The target is a bacterial DUF2853 family protein: MSKFDEKLATYEAALKKIDSKADMDLLRKVTKGLGPSIYNNDSNKVACSQKSEMERLVKNFCVKKLGVDQAAGEKAAAEVCAQYTERSKHRPVFYYLVVKNLGKESVYA

The starting nanobody, numbered sequentially along its chain: EVQLVESGGGLVQPGGSLTLSCAASGFSIIDFVMAWYRQAPGKKRELVAGITAAGWTAYMDSVKGRFTISRDNAKNSVYLQMNSLRAEDTAVYYCAALYDDGRREYDYWGQGTLVTVSS

Folding the sequences together gives this model.
């Protein structure tokens, strides 16, 4: 099993606990789009209590990649932070939830 | 020693307003995501509104435009202004403080305050 497949299996299990009807193909695409950052324990998590990290997530993911305005990105991040209460907020799962919240699945078509 | 204490619940008629308060003690809320949840009899607890440490807010669809969450870090408190109340808003409302710095994750919960919307 590849390192990617091992990580993806972890994220699939975590996402299923949050949304039993989750789109695992979309999760795979989101995970792939994060590149090698998924292999670093500091960069593969999202910390809702760290303001600078949340600001970078909104700017670099929501605005730049997903094409929404700053306010929409902030709102989506706030919703996911409040929704995703499981331990160890995996970045691919968090990003998946933001994509679904904003209705931006087409970015990964 | 850590406490979240909700207040401001009560009986109100449809279309009325209430302000819920949540006072934290034993810790500072400054880096926490603060949230209000509610649970009606026989239903699962659901997120109503959240506010991040940066002040970013989020609301469930059914309360958008009617409810407003705010935080006052100097008073170590969080508020929920509830306007245009409906019968379906009847529930016990819980304040929660959610912490996550990528390494440690924990939450604190209040005991809840009852809101009843009835004519």

Every verdict on binding comes from a predicted interface, so structures and outcomes alike are computed, not measured.

The first step makes T57→L and D100→E in the nanobody, and predicted affinity decreases. T57 only grazes target K75 and A78, whereas D100 in CDR3 pairs its backbone with target C48 and S49 and forms a salt bridge with K89. The longer glutamate may fit poorly there, but the variant cannot be placed reliably and neither mutation is isolated.

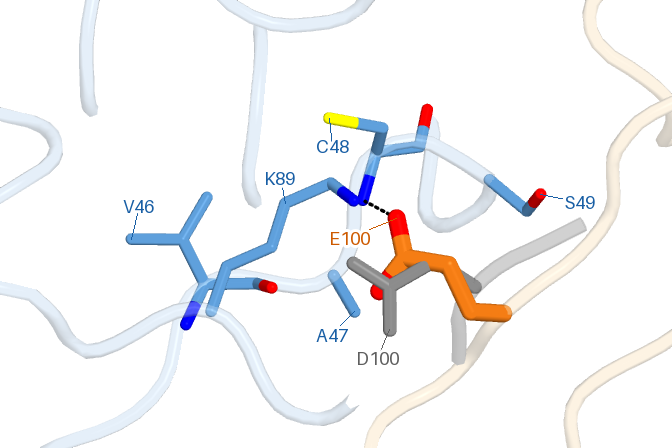
D100→E near target C48, S49 and K89, with the old side chain gray, the new one orange and target residues blue. Here and below, any dashes link polar atoms that lie close in one sampled model; the text follows the consensus of the predictions, so the two can differ.

Again from the start, A53→Q with E105→Y is computed to be unfavorable. A53 rests against target K51, while E105 lies along R87 and S88 and hydrogen-bonds to the backbone of S88 and K89. Tyrosine may be unable to reproduce those bonds, though no dependable structure shows this.

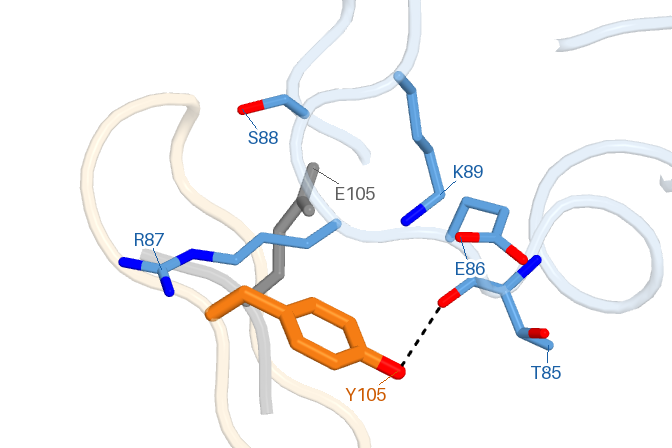
E105→Y beside target residues T85 to K89.

With A53→I alone, predicted affinity decreases. A larger, branched side chain replaces the methyl group that meets target K51. The binding mode becomes uncertain, so the contacts do not explain the loss in this background.

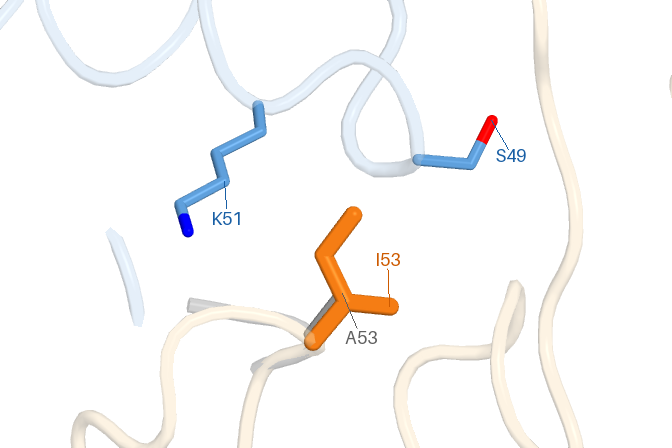
A53→I beside target S49 and K51.

Combining W56→E and E105→W is computed to be unfavorable. In CDR2, W56 covers target M54, E55, V58, E74 and A77. Glutamate would give up that broad contact and bring negative charge near two acids, while tryptophan at 105 removes a hydrogen-bonding carboxylate. Either could matter, as the new complex is poorly defined.

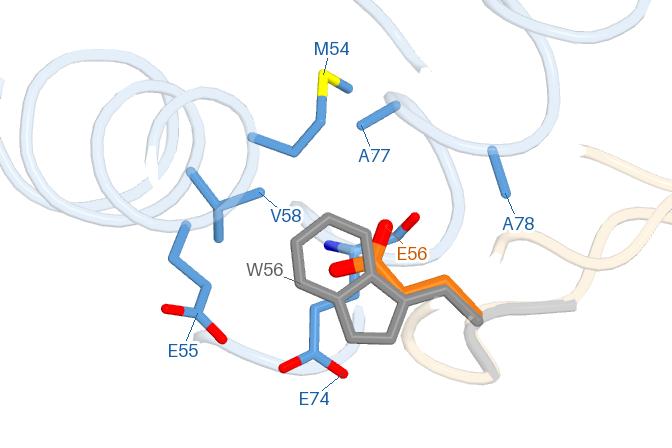
W56→E laid onto the earlier design's pose, with target M54, E55, V58, E74 and A77.

The single mutation E105→R also decreases predicted affinity. No trustworthy model results, but arginine cannot accept hydrogen bonds as glutamate does, and it would put positive charge near target R87 and K89. That loop plausibly prefers an acidic partner.

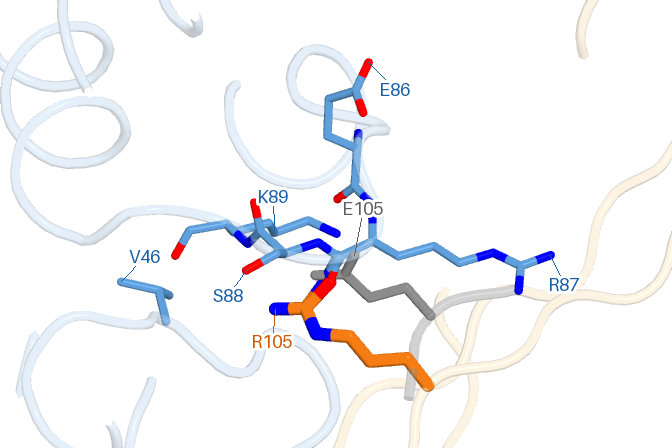
E105→R near target R87, S88 and K89.

In CDR1, I30→G with D31→N is computed to be unfavorable. I30 only brushes target K51, and D31 bonds to target S49 through its backbone, which asparagine could also do. Added flexibility or lost charge may be responsible, but the variant's placement is too uncertain to tell.

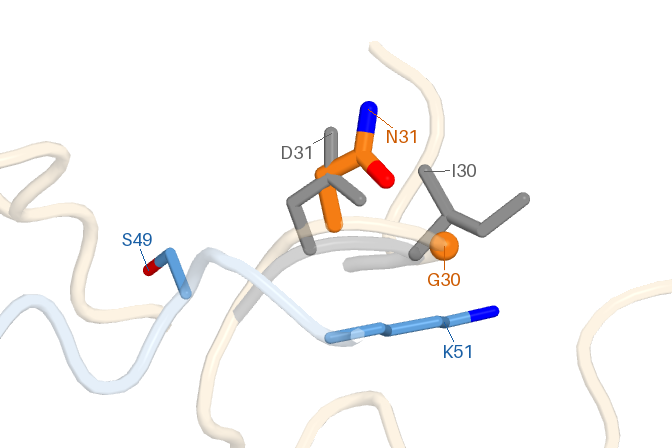
I30→G and D31→N beside target S49 and K51.

When D31→N is paired with W56→Y, predicted affinity decreases. Tyrosine is still aromatic, but offers less surface than tryptophan to the target patch around M54 and V58. With no reliable complex, its effect cannot be separated from that of neutralizing binder D31.

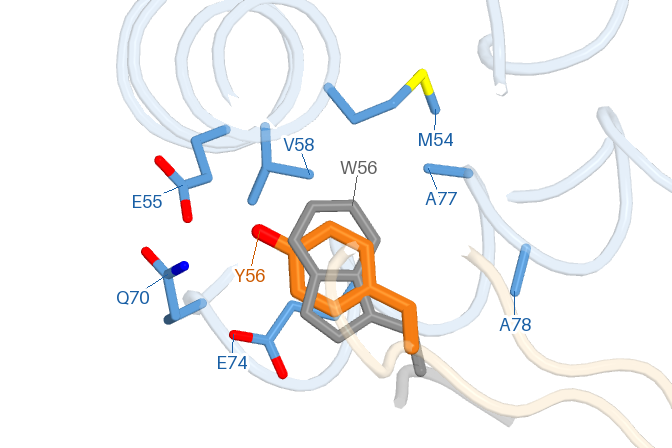
W56→Y among target M54, E55, V58, Q70, E74 and A77.

On its own, W56→L is computed to be unfavorable, leaving the start as the best design so far. Leucine's contacts cannot be assigned, but the result suggests that hydrophobicity is not enough: spanning target M54, V58, E74 and A77 may take a broad ring system.

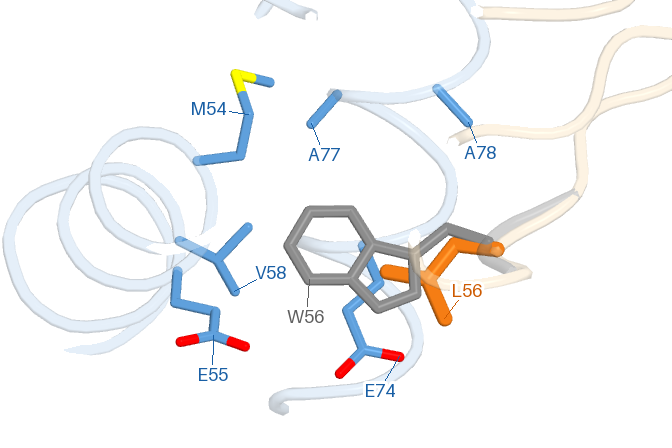
W56→L laid onto the earlier design's pose, with target M54, V58, E74 and A77.

With A54→L, predicted affinity increases greatly. Alanine hardly reaches target K51, whereas leucine lies against both K51 and E55, probably using the nonpolar stretches of these charged side chains. Binder D31 also gains a salt bridge to K51. The mutation is carried forward.

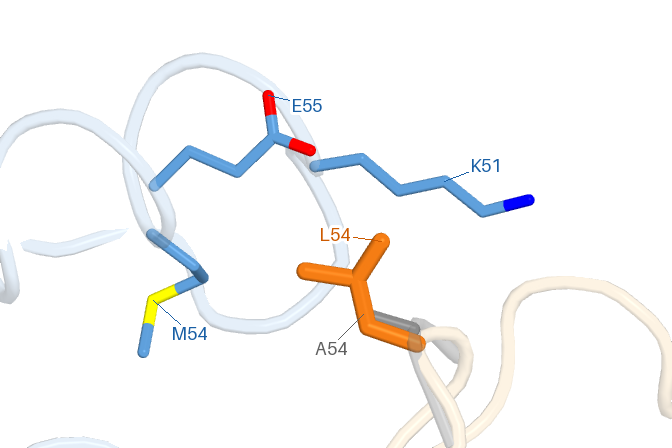
A54→L beside target K51, M54 and E55.

Adding Y99→H and D101→N to that design is computed to be strongly unfavorable. Y99 sits against target S49, and D101 touches Q50 and bonds to it through the binder's backbone. The smaller, more polar histidine may cover S49 less well, but the pair yields no credible complex and neither mutation is isolated here.

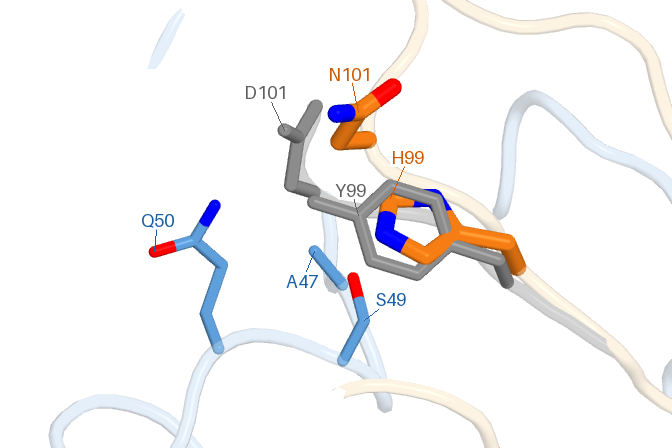
Y99→H and D101→N near target A47, S49 and Q50.

The next step makes A53→V and D100→S, and predicted affinity increases sharply. Valine keeps the contact with target K51 and adds S49. Serine preserves the backbone pairing with target C48 and S49, adds a hydrogen bond to the backbone of V46, and still touches K89. The salt bridges from D100 to target K89 and from D31 to target K51 are lost, suggesting that close fit counts for more here than charge pairing. Both mutations are kept.

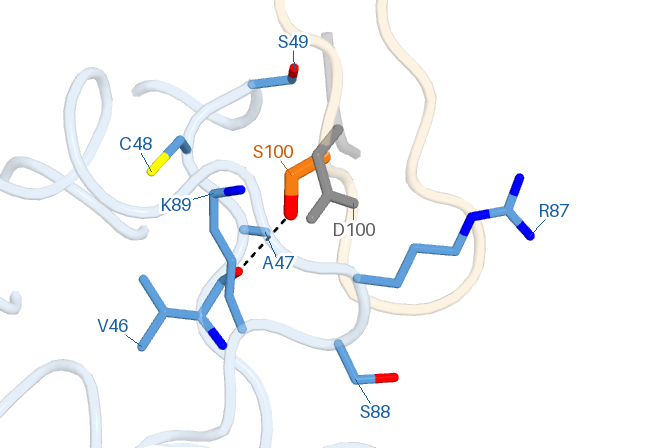
D100→S among target V46, A47, C48, S49 and K89.

Reverting with S100→D is computed to be strongly unfavorable, which shows that serine contributes in its own right. The salt bridge to target K89 returns, but the bond to V46 disappears, and binder L98 loses contact with target T85. A small hydroxyl seems to suit this stretch of target backbone better than a carboxylate.

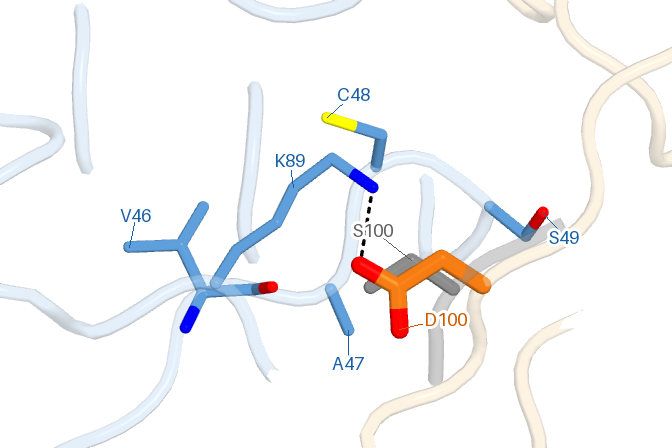
S100→D beside target V46, C48, S49 and K89.

S100→T brings a large decrease in predicted affinity. Threonine presses against target A47, C48 and K89 and keeps the bonds to S49, but loses those to V46 and C48. Its extra methyl group probably crowds a site where the two backbones run close together. Serine stays.

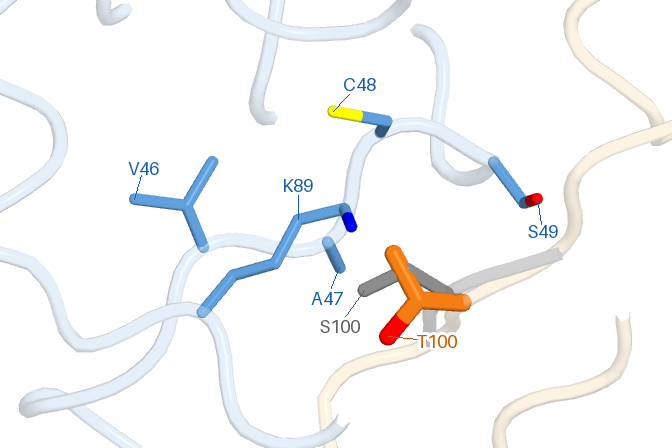
S100→T beside target V46, A47, C48, S49 and K89.

Together, V53→I and D107→N are computed to be favorable, and both join the best design so far. Isoleucine adds target Q50 to the contacts with S49 and K51. D107 scarcely meets target T85, whereas asparagine hydrogen-bonds to its backbone, and binder S100 gains a bond to the backbone of target C48. Isoleucine at 53 is unfavorable in the starting design, so either its effect depends on the surrounding sequence or N107 supplies the gain.

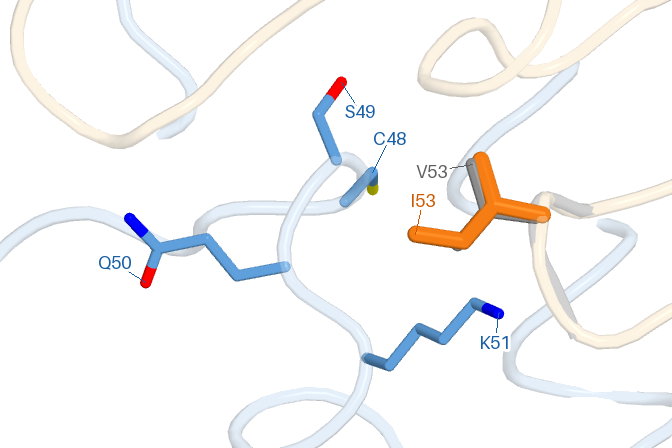
V53→I beside target C48, S49, Q50 and K51.

Predicted affinity decreases with G102→A. Glycine skims target K45, V46 and A47, while alanine makes contact with D42. That contact does not explain the loss; the CDR3 loop may need glycine's backbone freedom.

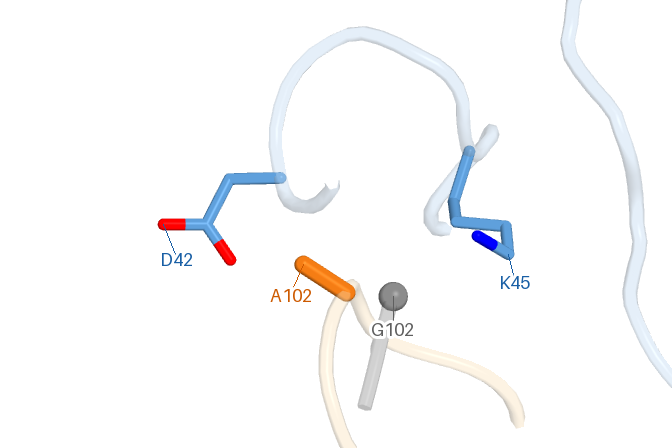
G102→A near target D42 and K45.

D101→N leaves predicted affinity essentially unchanged and is not kept. The bond to target Q50 survives, as expected for one made by the binder's backbone, although S100 loses its added bond to target C48. This tolerance points to Y99→H as the likelier cause of the earlier paired loss, albeit in a different background.

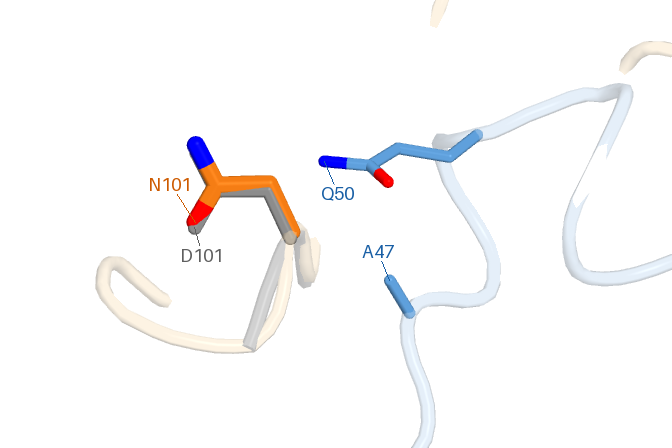
D101→N beside target A47 and Q50.

W56→N with N107→Q is computed to be strongly unfavorable. Asparagine is probably too small and polar to replace tryptophan against target M54, V58, E74 and A77, and the longer glutamine may misalign the bond to T85. Both remain inferences, since the variant has no well-defined binding mode.

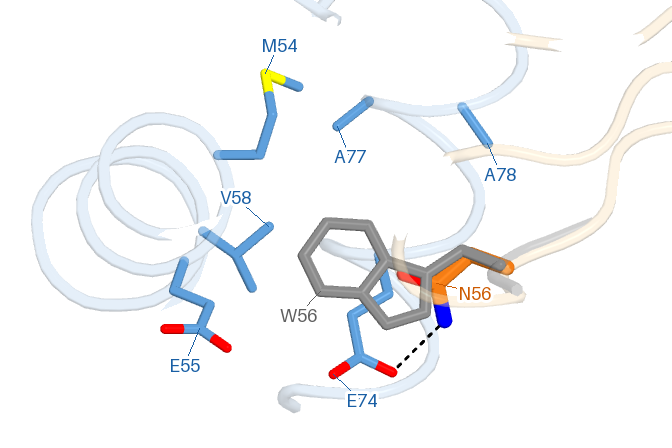
W56→N laid onto the earlier design's pose, with target M54, V58, E74 and A77.

After S100→M and E105→L, predicted affinity decreases steeply. Methionine puts bulk beside target C48, where even threonine fares badly, and leucine cannot make glutamate's hydrogen bonds to target S88 and K89. The model is too uncertain to show which matters more.

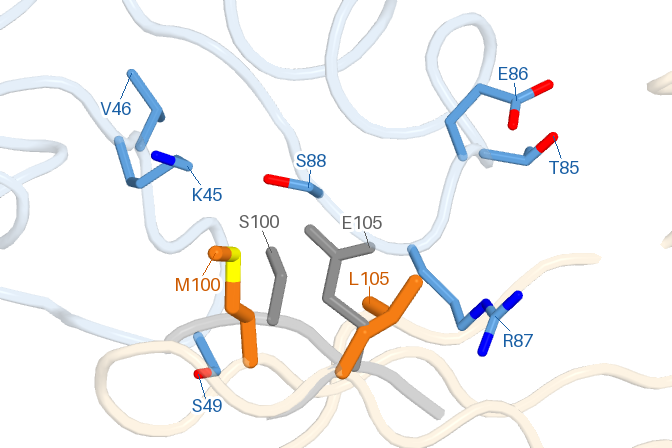
S100→M and E105→L near target V46, S49, R87 and S88.

The combination of V33→E and A58→H is computed to be highly unfavorable. V33 meets target C81 and A82, and A58 meets A78 and E79 on the same helix. A buried charge or a bulky ring could disrupt this close approach, though no reliable structure confirms either.

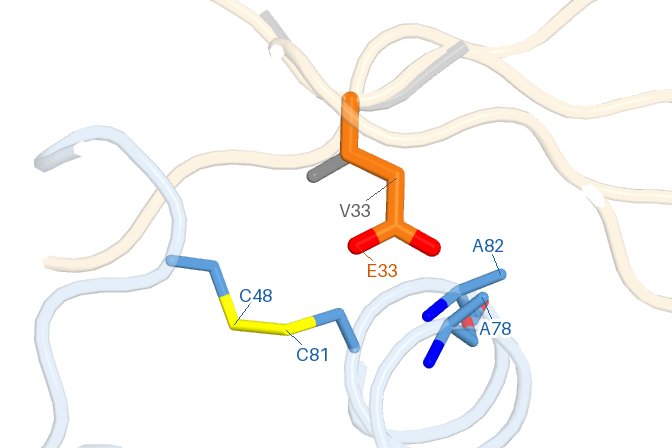
V33→E laid onto the earlier design's pose, with target C48, A78, C81 and A82.

The best design overall carries A53→I, A54→L, D100→S and D107→N, with a confidently modelled interface and far higher predicted affinity than the start: EVQLVESGGGLVQPGGSLTLSCAASGFSIIDFVMAWYRQAPGKKRELVAGITILGWTAYMDSVKGRFTISRDNAKNSVYLQMNSLRAEDTAVYYCAALYSDGRREYNYWGQGTLVTVSS

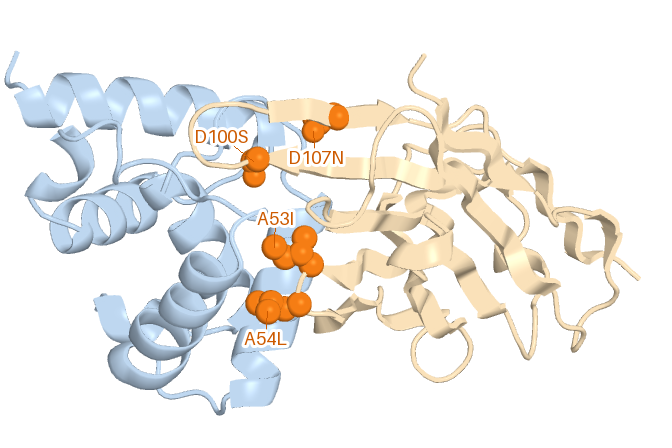
The final complex, with the target pale blue, the binder pale orange and side chains that differ from the start as orange spheres.

Against this target, the predictions favor a CDR3 that pairs closely with the backbone of target C48 and S49. Binder position 100 does best with serine, ahead of both threonine and an aspartate that makes a salt bridge. They also favor glycine at 102 and a glutamate at 105 that bonds to the backbone of target S88 and K89. Y99 and N107 are supported only by paired mutations, while position 101 accepts aspartate or asparagine.

In CDR2, the predictions favor nonpolar coverage: tryptophan at 56 across target M54, V58, E74 and A77, and leucine at 54 against K51 and E55. Valine or isoleucine at 53 fits designs that already include L54 and S100, though neither is shown to help alone. The changes to avoid are bulk or charge at 100, a smaller side chain at 56, a positive charge at 105 and, more tentatively, charged or large residues at 33 and 58, where the binder lies against the target helix from A78 to A82.